Substitutions in an antibody Fv modelled against very short patch repair endonuclease

The target was the bacterial very short patch repair endonuclease, whose residues appear without a prefix: MDRLSPERRSWLMSRIRGANTKPEIQVRSLLHRMGYRFRLHRRDLPGTPDIVLPGRRVVVFVHGCFWHGHACKRTKMPKSREDYWLEKIEGNRRRDARKRKELRELGWKVVIVWECEIKRSERLARRMRATLGE

The starting Fv, with its heavy (H:) and light (L:) chains each numbered sequentially, was: VH: QVQLQQSGPELVKPGASVKISCKASGYSSKYVYMSWVKQRPGEGPEWIGRIIPYFGSTSSTGKFKDKATLTADKSSNTAYIHLSSLTSEDSAVYFCARGDALIDMDYWGQGTTLTVSS VL: DIQMTQSPASLSASVGEAVTITCRLSENVDNLLAWYQQKQGKSPQLLVYRASELKEGVPSRFSGSGSGTQFSLKINSLQPEDFGTYYCQHDDDDPLTFGGGTKLEIK

Here is the predicted structure of the unmutated complex.
Amino acid sequence: MDRLSPERRSWLMSRIRGANTKPEIQVRSLLHRMGYRFRLHRRDLPGTPDIVLPGRRVVVFVHGCFWHGHACKRTKMPKSREDYWLEKIEGNRRRDARKRKELRELGWKVVIVWECEIKRSERLARRMRATLGE
Amino acid sequence: QVQLQQSGPELVKPGASVKISCKASGYSSKYVYMSWVKQRPGEGPEWIGRIIPYFGSTSSTGKFKDKATLTADKSSNTAYIHLSSLTSEDSAVYFCARGDALIDMDYWGQGTTLTVSS
Amino acid sequence: DIQMTQSPASLSASVGEAVTITCRLSENVDNLLAWYQQKQGKSPQLLVYRASELKEGVPSRFSGSGSGTQFSLKINSLQPEDFGTYYCQHDDDDPLTFGGGTKLEIK
């Protein structure tokens, strides 16, 4: 039984080859398998969220743990140029906060999925169900 | 040499809140992890969570999500744990411990005894 | 959460003997396991990280080994200052958890 549209199957196959969008593809694939309807990259929304669920008025960002300063065990700060990397990450965190505020003011619920959460897909699925409802 | 000095013992009533501090010195790196650990008498340590003081980002055990809030003031090199809605089950020694992504709990504070008593 | 089982829960040994403490985990953590020593009334002190790396200043009579789900701490030629409680702790995914401890008494 084919549960993917031809358009979505083609998109999925191209992203599997793409490598550096892998976390986004994995989260999109998980949500699709769970039965959620979503759109990708709504151009009319601040920050161009990775995943948009319009019927639930939810946006999902998939964040890399290093670049967004996540306090998990899976990040490792480069030993050289610490101040440079800290400032870069701090800038990303400020931008993240601003985009979340803009989206909430527009009436959207903002959900963050961290790269490190994808490894435990069953745990992530439970969090998504609890957060998004069914 | 790394030193972690915690605030003194606390005796509080059930339902109250408490804030325990951990002042760090003896290192120059800005990117460190500060963990908090609970240990009740006769029991082993229990990890509560960690904060990256530079960013203020935290990770914690779900059990403590509504019990403990981790904060930090990077300008004073001080980390804090705020414990709320205290019960007798919260009576324990609370430790702070510094580390990084490689070793979470390399250096430990002296501990702060919290007693919740009616 | 990763469950950790230490054995034995307690043991007694004489100065100069060797002892081995084991730690079994419910999940594979590769080499991300640490060992701590805690003396009564004191904070834990790191002995071993990444299964087998001694922290600077720890005597060479301590050694750690293992990977995956089974780990050991060995103390060769016990000294009077080695008594106390020993804990394993996994350093993999959050939440971090500790073993139940092994109380070591010197005869």

All structures and effects on binding described here were predicted computationally, and none was measured in the laboratory.

1. The first candidate combined H:S57E with L:L96I and ranked lower than the starting design, which remained the template. In CDR-H2, H:S57 had donated a hydrogen bond to the backbone of G69, while L:L96 in CDR-L3 had only grazed K73. The candidate could not be placed reliably on the target. A long, charged glutamate may fit poorly against the G69 loop, but the two substitutions were not separated.

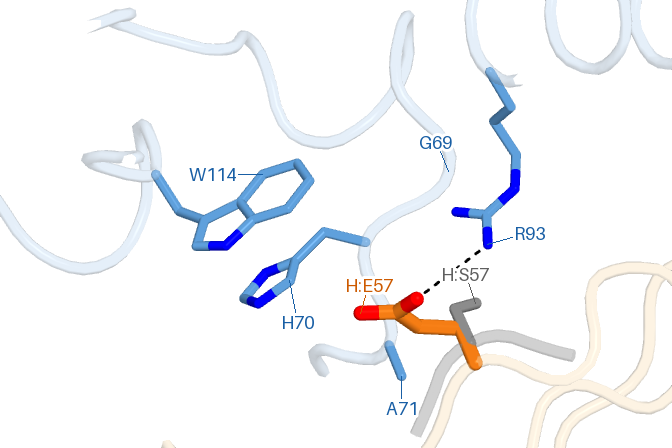
H:S57E is shown near G69, H70, A71, R93 and W114, with the old side chain in gray, the new one in orange and target residues in blue. In every panel, a dashed line is a polar contact in that particular model; a bond that most other predictions lack is treated as absent in the text.

2. H:S57A was expected to enhance affinity, and this candidate became the template. Alanine gave up the hydrogen bond to G69 and lay only lightly against G69, A71 and R93, while L:D93 lost its packing against R120. These contacts did not explain the gain, although they suggested that the serine hydroxyl was dispensable.

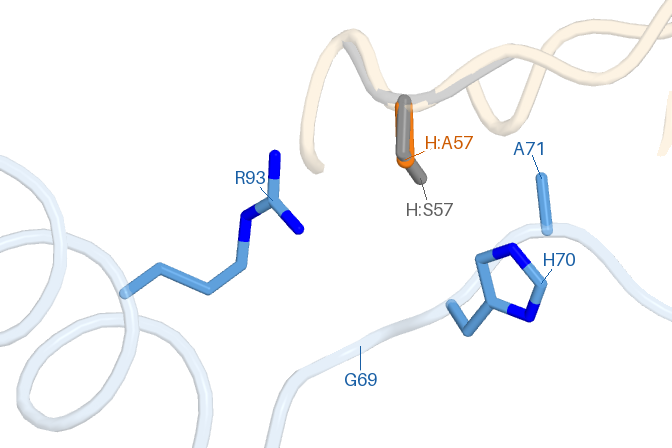
H:S57A is shown with G69, H70, A71 and R93.

3. Together, H:K30S, H:Y31R, H:Y54R and L:E27P ranked far lower than the template, with no dependable binding mode. In CDR-H1, H:K30 had formed a salt bridge with D83, and H:Y31 had rested against M77. Both also met L86, as did H:Y54 of CDR-H2, whereas L:E27 in CDR-L1 only brushed R120. Disturbing this hydrophobic cover and adding two arginines was a plausible cause, though no single substitution could be blamed.

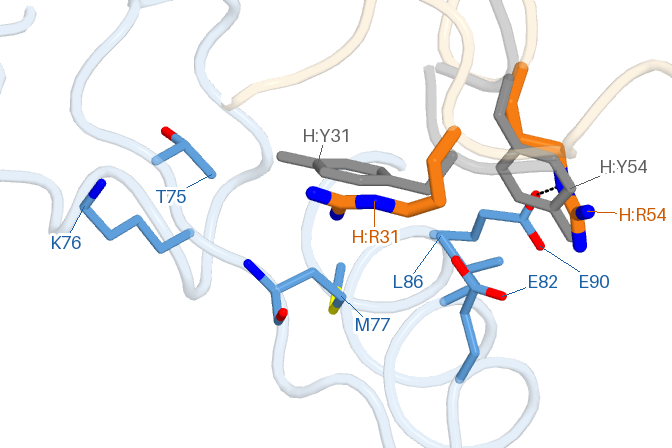
H:Y31R and H:Y54R are shown with T75, K76, M77, E82, L86 and E90.

4. The single substitution H:Y54A was expected to reduce affinity. Alanine still touched L86, and L:D93 regained its packing against R120. A methyl group covers much less of a leucine than an aromatic ring does, which probably accounted for the loss. The template kept its tyrosine.

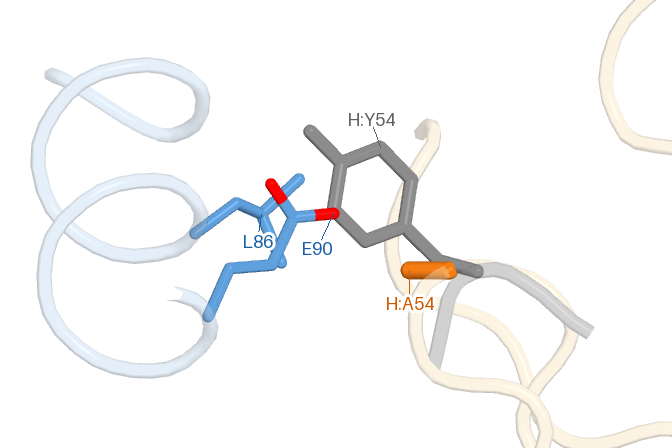
H:Y54A is shown beside L86 and E90.

5. Pairing H:A57L with L:D92Q gave a candidate that ranked far lower and had no trustworthy pose. Leucine added bulk where alanine had sat close to G69, A71 and R93. In CDR-L3, glutamine removed the charge with which L:D92 had formed salt bridges to R74 and K119. Either crowding or the lost charge could have been responsible.

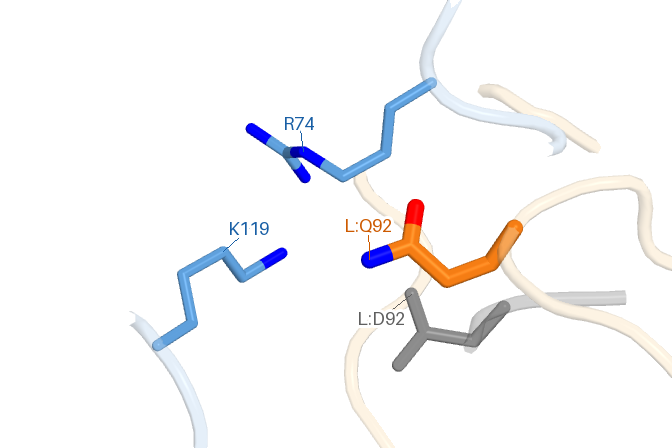
L:D92Q is shown with R74 and K119.

6. H:R50L, H:Y54I, H:A57K and L:D91Q were jointly expected to reduce affinity greatly, and the modelled complex was too uncertain to interpret. In CDR-H2, H:R50 had hydrogen-bonded to the A71 backbone and lain against A71 and K73, despite sharing the lysine's positive charge. Leucine could not make that bond, nor could glutamine keep the salt bridge from L:D91 to K73. The candidate also lost the ring over L86 and enlarged H:A57, leaving several possible causes.

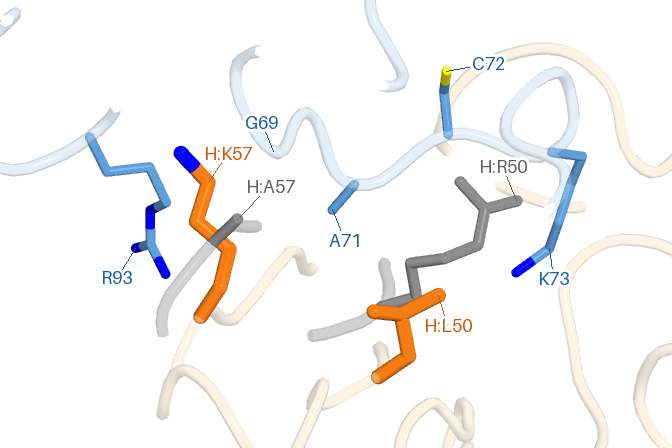
H:R50L and H:A57K are shown with G69, A71, C72, K73 and R93.

7. A candidate carrying H:R50F, H:Y54L and H:D104N ranked far below the template. Its position on the target was unresolved. H:D104 in CDR-H3 had packed against K73 and formed a salt bridge with it, which neutral asparagine could not preserve. As in candidate 6, an acidic partner of K73, the hydrogen bond donor for A71 and the tyrosine over L86 were removed together, so their individual importance stayed unknown.

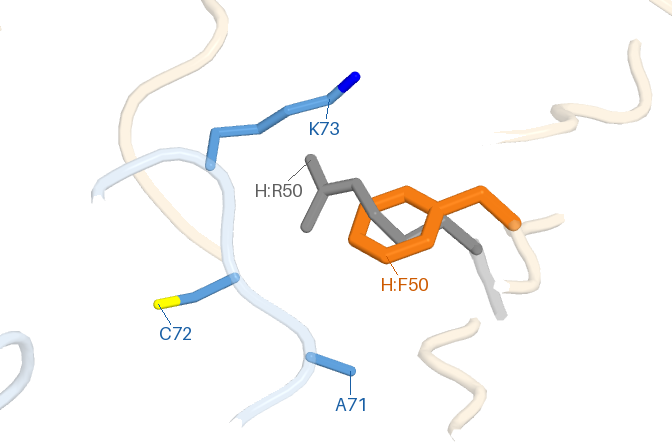
H:R50F is shown with A71, C72 and K73.

8. H:A101G, in CDR-H3, left predicted affinity essentially unchanged and was not adopted. The backbone hydrogen bond from H:A101 to K73 gave way to a glancing contact. Meanwhile H:Y33 settled against C72, L:D93 packed against R120, and H:R50 no longer held its charge close to K73. These small gains and losses may have cancelled.

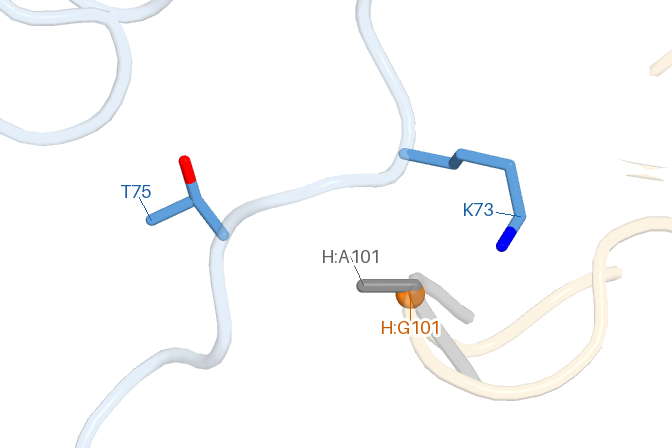
H:A101G is shown with K73 and T75.

9. With H:F55Y in CDR-H2, the candidate ranked lower. Tyrosine met the same residues as phenylalanine, namely G69 in the loop and L86, I89, E90 and R93 on the helix, so the contacts alone offered no explanation. One possibility was that the added hydroxyl was costly to bury against a largely nonpolar surface.

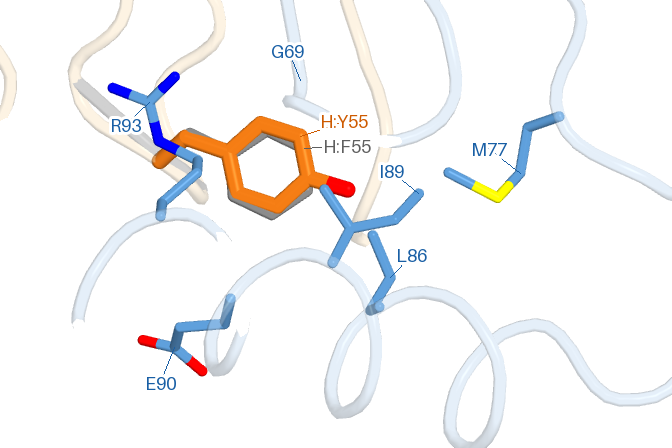
H:F55Y is shown among G69, M77, L86, I89, E90 and R93.

10. H:Y31K was expected to reduce affinity sharply. The tyrosine had lain against M77 and L86, and with lysine the Fv found no reliable placement. Although E82 was nearby, a positive charge seemed poorly suited to this hydrophobic patch, in keeping with the result for the arginine-containing candidate 3.

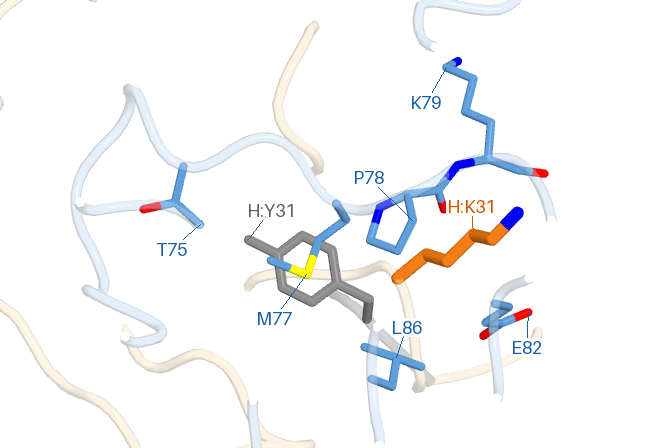
H:Y31K is shown with T75, M77, P78, K79, E82 and L86.

11. The combination of H:Y54N and L:E27D ranked far lower, without a credible model of the complex. Asparagine put a small polar group where the ring had covered L86, and aspartate shortened a side chain that had only just reached R120. Candidate 4 made the loss of the ring the likelier cause, though a contribution from the light chain could not be excluded.

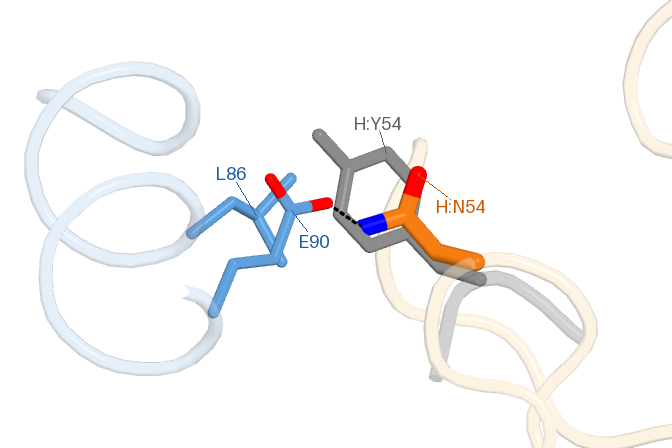
H:Y54N is shown beside L86 and E90.

12. H:A101G together with H:L102W was expected to enhance affinity, and both entered the template. In CDR-H3, H:L102 had only skimmed K73 and K76, whereas tryptophan lay against K76 and K79 and hydrogen-bonded to the M77 backbone. The backbone hydrogen bond at H:101 moved from K73 to K76, and L:D93 exchanged a salt bridge with R74 for one with R123. Because the glycine alone had been neutral, the gain pointed to tryptophan, whose broad ring suits the aliphatic stems of lysines and carries a hydrogen bond donor. Whether it needed the flexible glycine beside it was not tested.

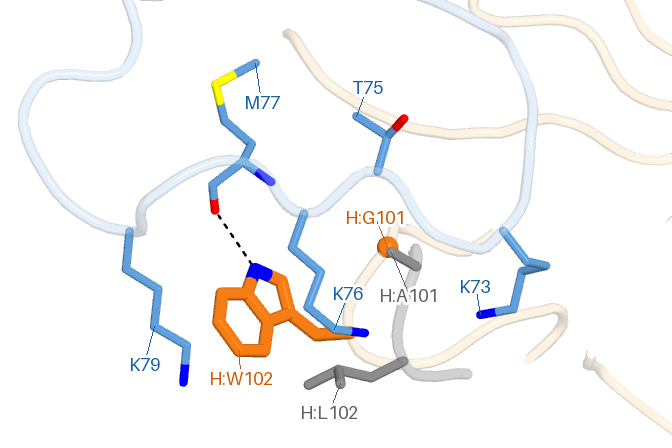
H:L102W and H:A101G are shown with K73, T75, K76, M77 and K79.

13. A candidate with H:Y33V, H:S59W and L:D92Y ranked higher and became the template. In CDR-H1, valine abandoned the tyrosine's packing and backbone hydrogen bond at C72, but H:W59 in CDR-H2 reached C72 as well as A71, which the serine had already touched. L:Y92 only brushed K73, giving up salt bridges to R74, K119 and R120, and those from L:E27 to R120 and L:D93 to R123 also vanished. Elsewhere, H:D100 gained a salt bridge to K79, H:Y31 packed against E82, and the H:F55 backbone hydrogen-bonded to R93. Closer heavy-chain contact may have outweighed the light-chain losses, but no substitution could be credited individually.

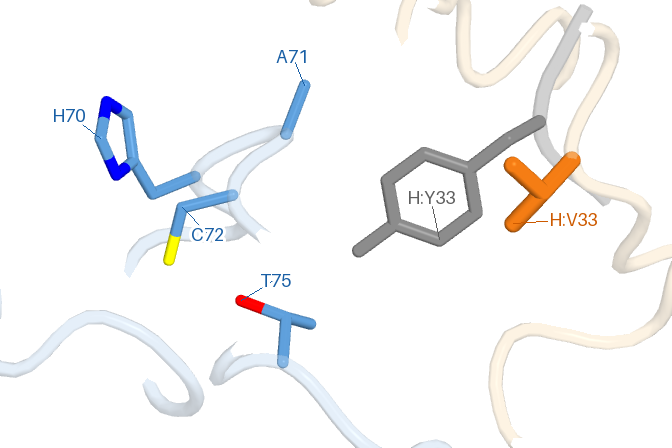
H:Y33V is shown with H70, A71, C72 and T75.

14. Lengthening an acidic side chain in CDR-H3 through H:D100E was expected to reduce affinity. Glutamate lost the salt bridge to K79 and made no stable contact of its own. H:Y31 lost its contacts with E82 and H:G101 its backbone hydrogen bond to K73, although H:F55 reached M77 and L:E27 paired again with R120. Since the charge was unchanged, the extra length had probably disturbed how the loop sat. Aspartate was retained.

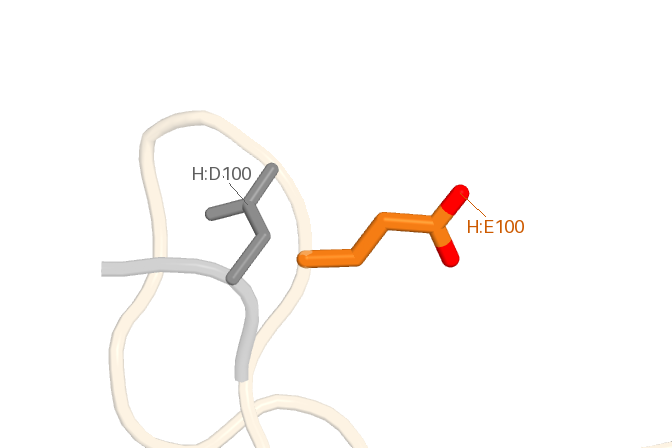
H:D100E is shown with the old binder laid onto the new pose, with no target residue close enough to be drawn.

15. When H:S29G, H:I52L and H:D104E were combined, the candidate ranked far lower and its binding mode became uncertain. Glycine removed the CDR-H1 hydroxyl that had hydrogen-bonded to E82, leucine altered the branching of the CDR-H2 side chain resting on A71, and glutamate lengthened an acidic partner of K73. The latter two were chemically conservative, so exact shape may have mattered, but the serine's loss could equally have been responsible.

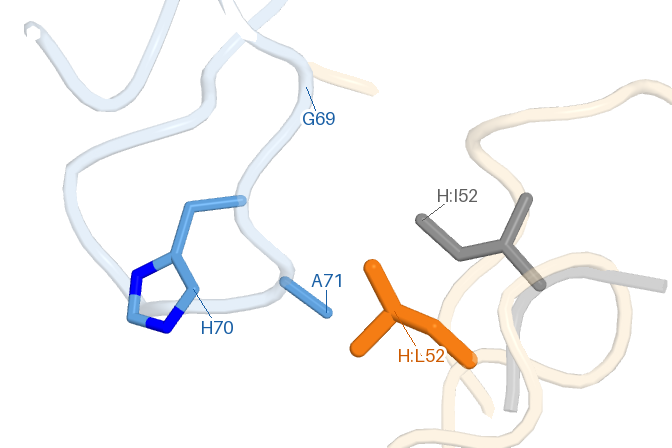
H:I52L is shown with G69, H70 and A71.

16. H:Y31A, H:V33H, H:W59S and L:L96F were together expected to enhance affinity, and all passed into the template. H:A31 kept contact with M77 and E82 and reached P78, while losing L86 and the backbone hydrogen bond to E82. Where valine had made no lasting contact, H:H33 lay against M77 and hydrogen-bonded to the T75 backbone. The restored H:S59 touched only A71, and L:F96 packed against K73, which the leucine had not steadily reached. H:R50 gained C72, and H:I52 gained T75 and M77. Against this, H:K30 left L86, and the hydrogen bonds from H:Y54 to E90 and H:F55 to R93 disappeared. The pattern suggested a closer fit around the M77 loop, possibly permitted by the smaller side chains, although no substitution was tested alone.

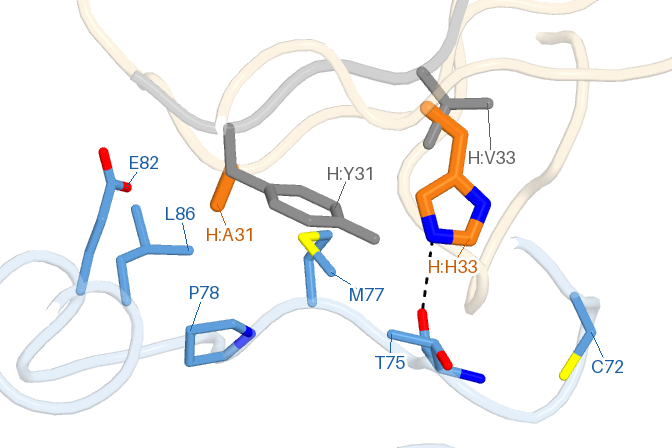
H:Y31A and H:V33H are shown with C72, T75, M77, P78, E82 and L86.

17. H:F55V ranked lower than the template. Valine retained E90 and R93 but no longer reached G69, L86 or I89, and L:Y92 lost a hydrogen bond to K119. Taken with candidate 9, this suggested that the site favored a large aromatic side chain without a polar tip, and phenylalanine was kept.

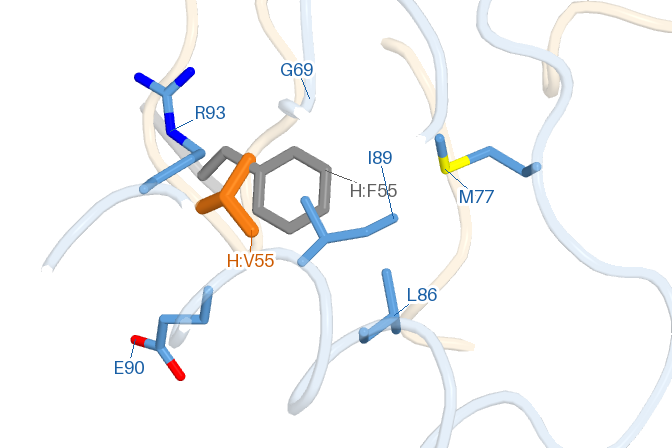
H:F55V is shown with G69, M77, L86, I89, E90 and R93.

Candidate 16 was the best design overall. It had a confidently predicted interface and ranked far higher than the starting Fv, from which it differed by H:Y31A, H:Y33H, H:S57A, H:A101G, H:L102W, L:D92Y and L:L96F.

Its sequence was: VH: QVQLQQSGPELVKPGASVKISCKASGYSSKAVHMSWVKQRPGEGPEWIGRIIPYFGATSSTGKFKDKATLTADKSSNTAYIHLSSLTSEDSAVYFCARGDGWIDMDYWGQGTTLTVSS VL: DIQMTQSPASLSASVGEAVTITCRLSENVDNLLAWYQQKQGKSPQLLVYRASELKEGVPSRFSGSGSGTQFSLKINSLQPEDFGTYYCQHDYDDPFTFGGGTKLEIK

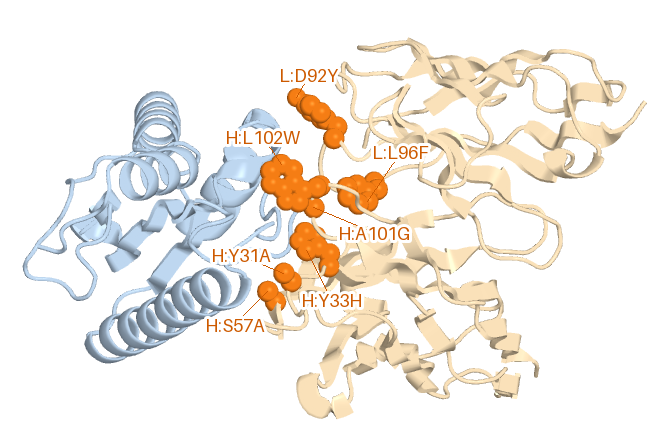
The whole final complex is shown with the target in pale blue, the binder in pale orange and the side chains that differ from the start as orange spheres.

Overall, the predictions favored a binder that gripped the loop from G69 to K79 and covered the adjacent helix. On the helix, they favored phenylalanine at H:55 against L86, I89, E90 and R93, and tyrosine at H:54 over L86. Along the loop, they favored alanine at H:57, a short acid at H:100, and tryptophan at H:102, beside H:G101, to meet K76, K79 and the M77 backbone.

Other features of the best design were supported only in combination. H:A31, H:H33 and H:I52 supplied a close fit around M77, H:R50 donated a hydrogen bond to A71, and H:S29 and the H:K30 backbone bonded to E82. K73 was held by the acids H:D104 and L:D91 and the ring of L:F96. L:E27 and L:D93 paired with R120, whereas L:92 did not need to be acidic.

The clearest changes to avoid were lysine at H:31, alanine at H:54, valine or tyrosine at H:55, and glutamate at H:100. With less certainty, the predictions also disfavored large or charged side chains at H:57, replacing H:R50 with a hydrophobic residue, and neutralizing the acids around K73.